The site on cysteine desulfurase posed a mixed chemical problem: a binder had to accommodate several positively charged lysines, small polar side chains, and a loop displaying leucine and proline. The starting design, a 75-residue minibinder, faced this surface with its second and third helices. Nothing was measured in a lab; structures and outcomes alike were computed.

Target sequence: MAFTTTAAVEGSTVFYKVHPSAKRYTLKDNGFTETKSGNFQLIRSLDPTPQRNEGFKLKITITADLKELKMSITTANGLKPMNIFKNEQHEMSKEKYFFLMDGLISRGVLEKVE

Starting binder: NEEEEDEDGGEAEDEYLDEEDLVERLDYLQDRYTDLRRRYRRQGIYESPRLDRIERRWNRAYRRLQRIRRAKRAQ

In silico complex, binder last:
């Protein structure tokens, strides 16, 4: 998976980019942690409640210059890619995913590509 | 492509990596796994020794990272 200016998770047609006004503090205030390479990483569970922890994880990495990103949804341990849009059994995870993405948009981290 | 097959010999190397290095190692291995799996799926291949090798390396690094994090929480 390579960094790109716009990105979507597997199976989704909704693309996102880093908000043009985002700053390092914007990312840190929204749960991103700085990596050794200077990139910013966010990991979030797509489980609807904390008690159901077998769910999928969303990982978003943003480059140090704040211009590119990559996104993935994986199984719980973080390795294997998961396409939550492939069937109807993941509706709650899909809802959580869009809820998280909408939150990142409203807080000025990401922007939806129209 | 041939040089990436030899990176599997790093079991002792994970012992010396700090938490931040292990995070980077896991990200690298996930990217390799995802890219190779995607390539194989386009060819109808769903299992391969190379995917298994990357998964084993990933699991080793993950266990080491969790051990480090558990040790830090205990202090």
């Amino acid at each position: 998976m390579a960094f790109t200016t716009t990105a979507a998770v597997e199976g989704s047609t909704v693309f996102y980019k880093v908000h043009p006004s985002a700053k390092r503090y914007t990312l840190k205030d929204n749960g991103f942690t700085e990596t050794k390479s200077g990139n910013f990483q966010l990991i979030r569970s797509l489980d609807p409640t904390p008690q159901r922890n077998e769910g999928f994880k969303l990982k978003i990495t943003i480059t140090a210059d704040l211009k590119e990103l990559k996104m993935s949804i994986t199984t719980a341990n973080g390795l294997k890619p998961m396409n939550i849009f492939k069937n109807e059994q993941h509706e709650m995870s899909k809802e959580k995913y869009f809820f998280l993405m909408d939150g990142l948009i409203s807080r000025g981290v990401l922007e939806k590509v129209e | 492509n041939e040089e990436e097959e030899d990176e599997d010999g790093g079991e002792a190397e994970d012992e010396y990596l700090d938490e931040e290095d292990l995070v980077e190692r896991l990200d690298y291995l996930q990217d390799r796994y995802t890219d190779l799996r995607r390539r194989y799926r386009r060819q109808g291949i769903y299992e391969s020794p190379r995917l298994d090798r990357i998964e084993r390396r990933w699991n080793r690094a993950y266990r080491r990272l969790q051990r480090i994090r558990r040790a830090k929480r205990a202090q």

Every replacement was made in the binder and judged against the baseline, the best design up to that step.

## Step 1: Arg38 and Arg63

Arg38→His + Arg63→Asn changed arginines in helices 2 and 3, neither in steady contact with the target. When the pair was modeled, the complex was stabilized, and this design became the baseline. The new residues formed no lasting contacts either, so the interface did not explain the gain, and neither could be credited alone.

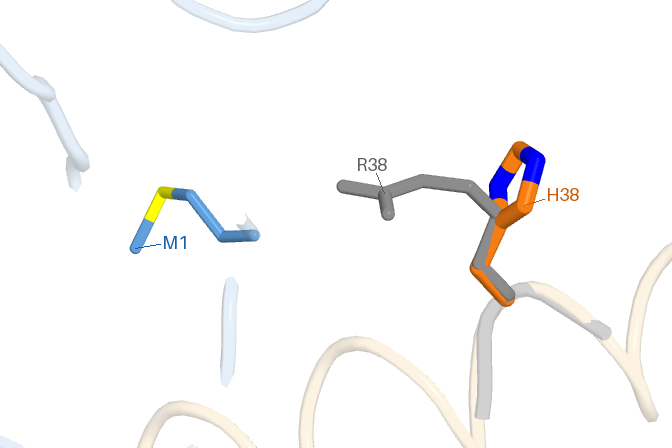
Arg38→His with target Met1, showing the old side chain in gray, the new one in orange and the target in blue. Dashes in these pictures mark polar contacts in a single prediction; the text follows the consensus of the predictions, so the two can differ.

## Step 2: Asp8

Asp8→Pro altered a binder loop residue with no regular partner on the target. Predicted binding stayed put, and so did the baseline. Proline restricts backbone motion, but here it too lay away from the interface.

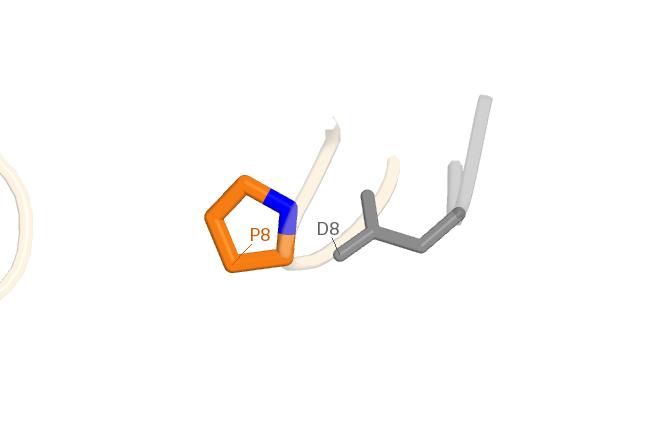
Asp8→Pro, with the old binder laid onto the new pose and no target residue close enough to draw.

## Step 3: Arg37

Arg37→Phe replaced a helix 2 residue that rested against target Pro81. Following this replacement, predicted binding was enhanced, and Phe37 joined the baseline. It leaned on the same proline. Aromatic faces pair well with proline rings, and shedding a positive charge near a lysine-rich surface may also have helped.

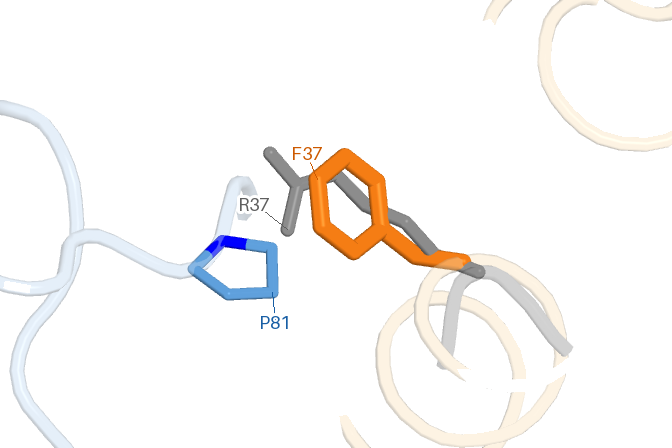
Arg37→Phe with target Pro81.

## Step 4: Glu55

Glu55→Trp changed a helix 3 residue that lay against target Leu79 and formed a salt bridge with target Lys80. When it was modeled, the complex was strongly destabilized, and the baseline was retained. Trp55 met target Asn77 and Leu79, while binder Gln30 and Phe37 picked up contacts with target Leu79 and Lys80, respectively. The added packing apparently could not repay the lost charge pair.

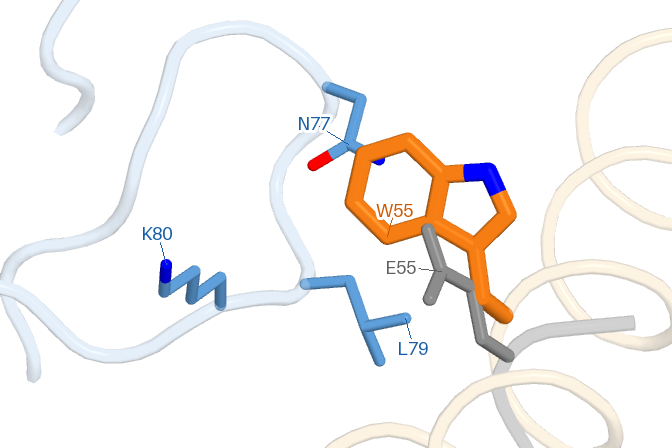
Glu55→Trp with target Asn77, Leu79 and Lys80.

## Step 5: Glu24 and Asp35

Glu24→Asn + Asp35→Leu removed two acids from helix 2. Glu24 had hydrogen-bonded to target Thr35 and Ser37 and to the backbone of Lys36 and Ser37, while nestling against Lys36. Asp35 had bonded to the backbone of target Met1.

Predicted binding went down, and the pair was dropped. Asn24 only grazed target Thr35 and Lys36, and Leu35 had no steady partner, although binder Gln30 gained contact with target Leu79. Losing the acid's hydrogen bonds at position 24 was a plausible cause, but this step did not isolate it.

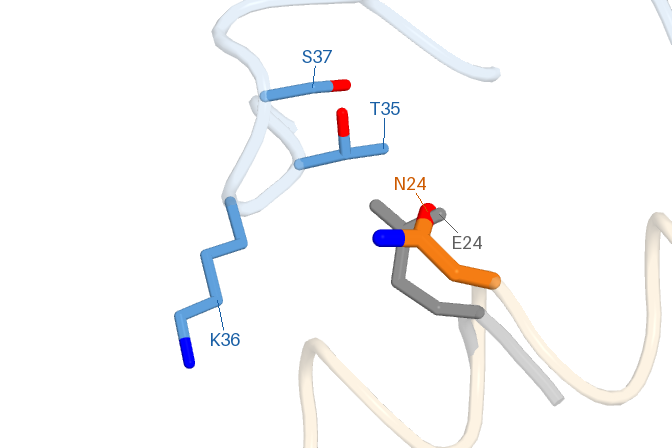
Glu24→Asn with target Thr35, Lys36 and Ser37.

## Step 6: Leu29 and Glu55

Leu29→Ile + Glu55→Ile changed a helix 2 residue that brushed target Leu79, along with the acid paired with target Lys80. Following these replacements, computed binding was reduced, and neither was kept. Ile29 remained marginal, Ile55 sat against target Leu79 and Lys80, and binder Gln30 gained a hydrogen bond to the backbone of target Gly78. As with tryptophan, the missing salt bridge seemed the likeliest cost, though Ile29 may have contributed.

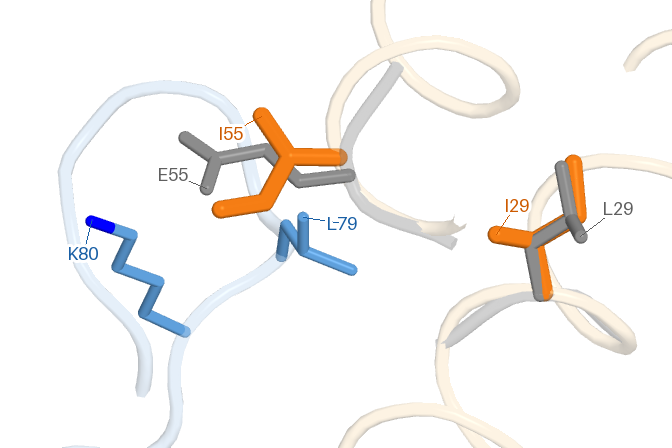
Leu29→Ile + Glu55→Ile with target Leu79 and Lys80.

## Step 7: Asp18

Asp18→Ser altered a binder loop residue in faint contact with target Lys36. When it was modeled, the complex was essentially unaffected, and the baseline stood. Ser18 held no steady contact, suggesting that the original touch had mattered little.

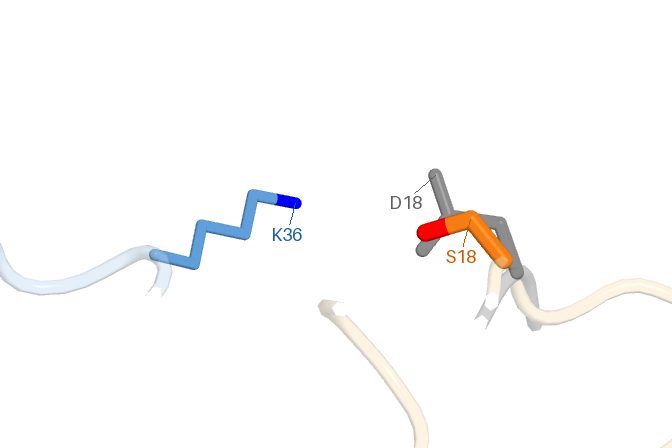
Asp18→Ser with target Lys36.

## Step 8: Gln30

Gln30→Phe replaced a helix 2 amide that hydrogen-bonded to Lys59 and Ser72 on the target's strands. Predicted binding went down sharply, so glutamine stayed. Phe30 pressed against target Ser72, Thr74 and Leu79, while binder Glu24 lost its packing and backbone hydrogen bond with target Lys36. The ring probably deprived polar groups of a partner, and its bulk may have shifted the helix.

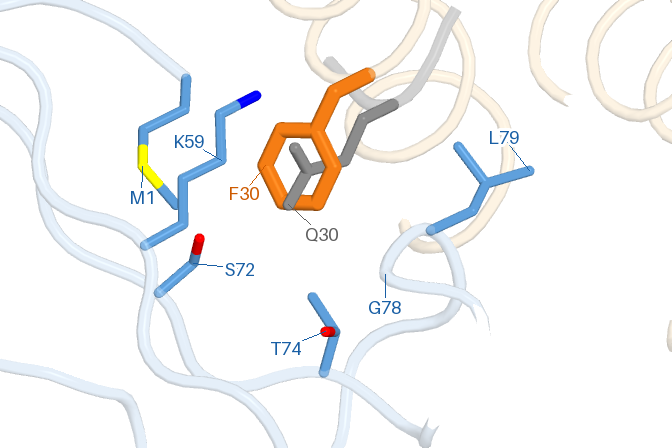
Gln30→Phe with target residues including Lys59, Ser72, Thr74 and Leu79.

## Step 9: Trp58

Trp58→Tyr exchanged the helix 3 ring that covered target Asn77, Gly78 and Leu79. Following this replacement, modeled binding was enhanced, and Tyr58 entered the baseline. Tyrosine preserved that packing and added a hydrogen bond to the backbone of target Asn77. A ring bearing a hydroxyl likely suited a loop offering both nonpolar surface and accessible backbone.

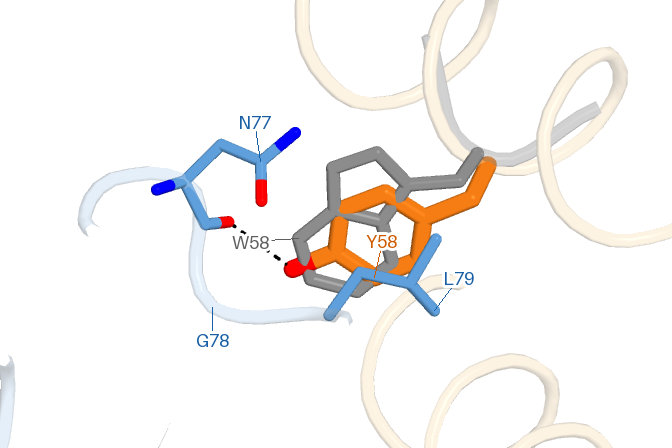
Trp58→Tyr with target Asn77, Gly78 and Leu79.

## Step 10: Tyr28 and Asp35

Tyr28→Phe + Asp35→Glu changed a helix 2 ring without a steady target partner and lengthened the acid bonded to target Met1. When the pair was modeled, the complex was about as stable as before, and neither was adopted. Phe28 remained unengaged and Glu35 kept the backbone hydrogen bond, consistent with two conservative changes.

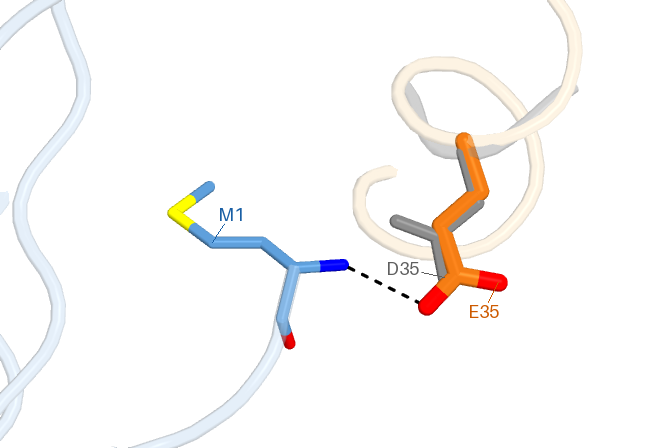
Asp35→Glu with target Met1.

## Step 11: Asp8 and Asp35

Asp8→Pro + Asp35→Glu revisited the free loop position and the partner of target Met1. Predicted binding held level, leaving the baseline in place. This time neither new residue engaged the target consistently, which suggested that the Met1 bond was dispensable.

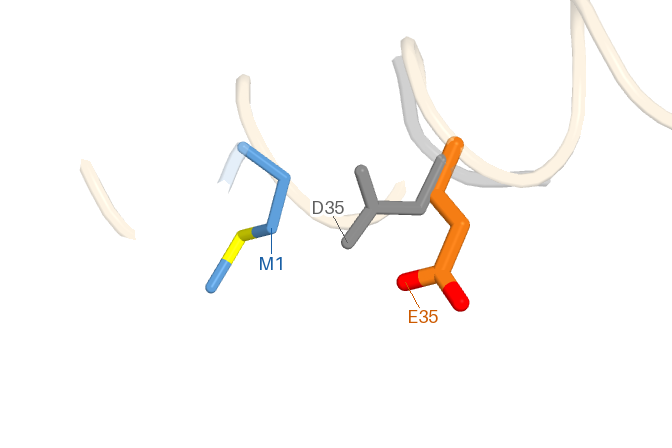
Asp35→Glu with target Met1.

## Step 12: Asp21 and Glu24

Asp21→Thr + Glu24→Asp removed a helix 2 acid that touched and salt-bridged target Lys36, and shortened the acid bonded to target Thr35, Lys36 and Ser37. Following these replacements, predicted binding was essentially unaltered, and they were set aside.

Thr21 hydrogen-bonded to target Lys36, while Asp24 retained only the bond to the backbone of target Ser37. A reduced network thus seemed sufficient. The contrast with Asn24 hinted that negative charge mattered more than reach, although both variants came with a second replacement.

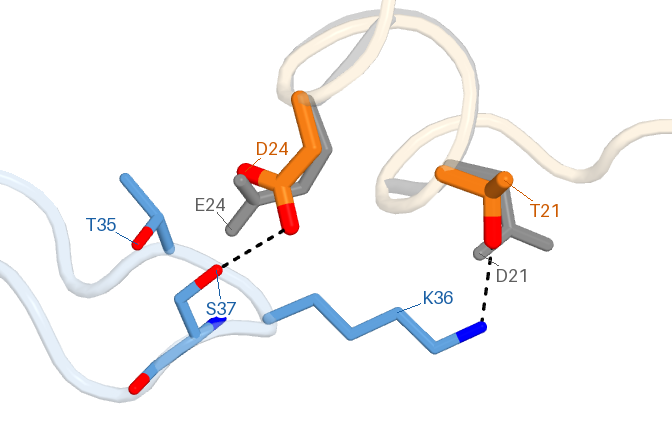
Asp21→Thr + Glu24→Asp with target Thr35, Lys36 and Ser37.

## Step 13: Glu20

Glu20→Asp shortened a helix 2 acid lying against target Lys36. When it was modeled, the complex was little affected, and the baseline remained. Asp20 kept the contact, and binder Asp18 gained a salt bridge to the same lysine. With acids already around it, that lysine perhaps had little to gain from another.

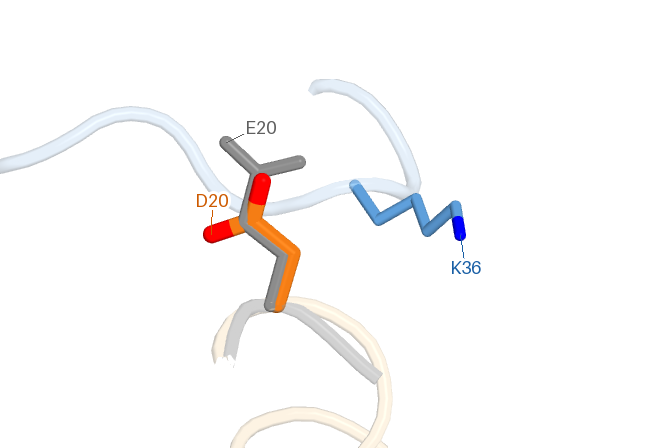
Glu20→Asp with target Lys36.

## Step 14: Asp18 and Leu29

Asp18→Leu + Leu29→Glu changed residues that skimmed target Lys36 and Leu79, respectively. Computed binding stayed put, and the pair was not carried forward. Leu18 had no lasting contact, and Glu29 still only skimmed the leucine, as befitted peripheral positions. Binder Asp21 lost its packing with target Lys36, and binder Asp27 traded its salt bridge with target Lys70 for a hydrogen bond to target Gln41.

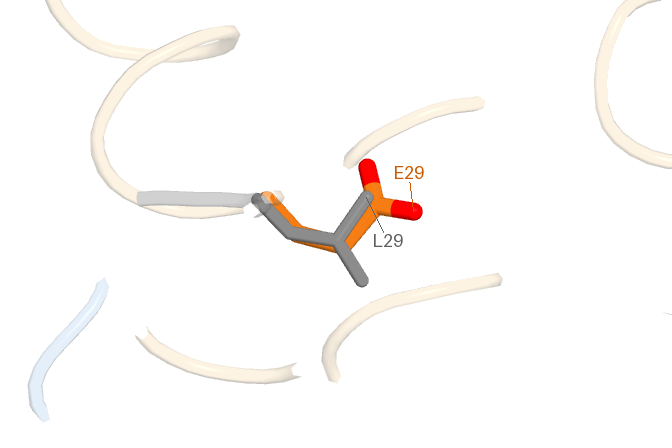
Leu29→Glu, with no target residue close enough to draw.

## Step 15: Asp21 and Asp35

Asp21→Tyr + Asp35→Phe put rings in place of the acids that engaged target Lys36 and Met1. Following these replacements, predicted binding was about the same, and the baseline held. Tyr21 scarcely reached the lysine, and Phe35 found no steady partner. Both acids therefore looked expendable, pointing further to position 24 as the source of the loss in step 5.

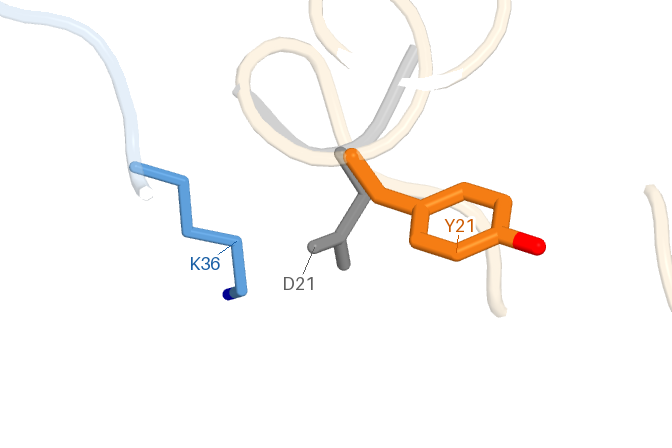
Asp21→Tyr with target Lys36.

## Step 16: His38

His38→Tyr enlarged a helix 2 residue that lightly touched target Glu10 and Pro81. When it was modeled, the complex was practically unaffected, so histidine stayed. Tyr38 settled against both residues and hydrogen-bonded to the glutamate, while binder Asp18 gained a salt bridge with target Lys36. The contacts did not explain why these additions brought no benefit.

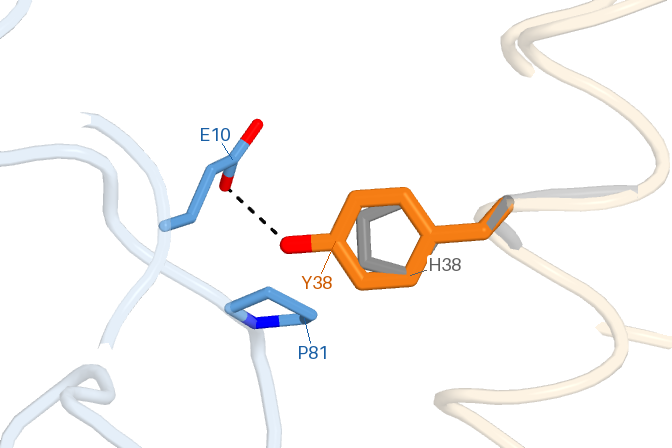
His38→Tyr with target Glu10 and Pro81.

## Step 17: Val23

Val23→Gln changed a helix 2 residue in glancing contact with target Gln41. Predicted binding hardly moved, and the baseline was kept. Gln23 merely brushed target Gln41 and Ile43, probably too lightly to matter. Binder Asp27 again exchanged its salt bridge with target Lys70 for a hydrogen bond to target Gln41.

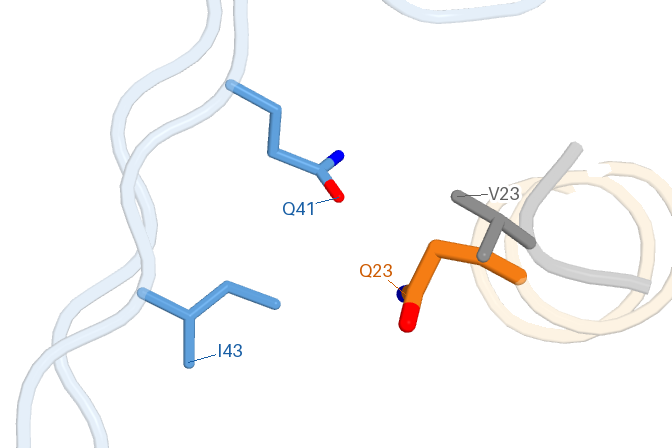
Val23→Gln with target Gln41 and Ile43.

## The resulting design and its lessons

The best design was the baseline established in step 9, carrying Arg37→Phe + Arg38→His + Trp58→Tyr + Arg63→Asn. It was predicted to bind far better than the start, with a confidently modeled interface.

Final binder: NEEEEDEDGGEAEDEYLDEEDLVERLDYLQDRYTDLFHRYRRQGIYESPRLDRIERRYNRAYNRLQRIRRAKRAQ

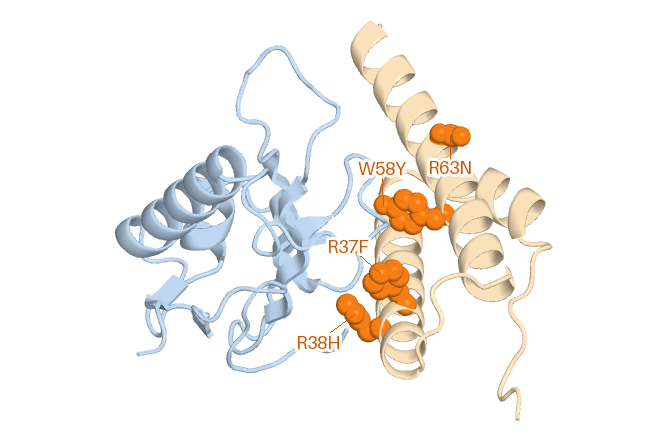
The whole final complex, with the target in pale blue, the binder in pale orange and side chains that differ from the start as orange spheres.

Against the target's polar surface, the predictions favored a polar binder face: an acid at position 24 for the target's Thr35–Ser37 loop, and glutamine at position 30 for target Lys59 and Ser72. Binder Asp27 formed salt bridges with target Lys59 and Lys70, and binder Asp31 with Lys70, though neither acid was tested by replacement.

Around the target's Asn77–Pro81 loop, they favored phenylalanine at binder position 37 against the proline, tyrosine at 58 for packing and a backbone hydrogen bond, and glutamate at 55 opposite target Lys80. Binder Tyr33, Thr34, Asn59 and Tyr62 completed this patch but were never varied. Replacing the arginines at 38 and 63 was favored as a pair, while binder positions 8, 18, 21 and 35 appeared tolerant.

The predictions argued against hydrophobic replacements for Gln30 or Glu55, and probably against neutralizing position 24. Aromatic replacements were favored where they refined existing packing, and disfavored where they displaced these polar interactions.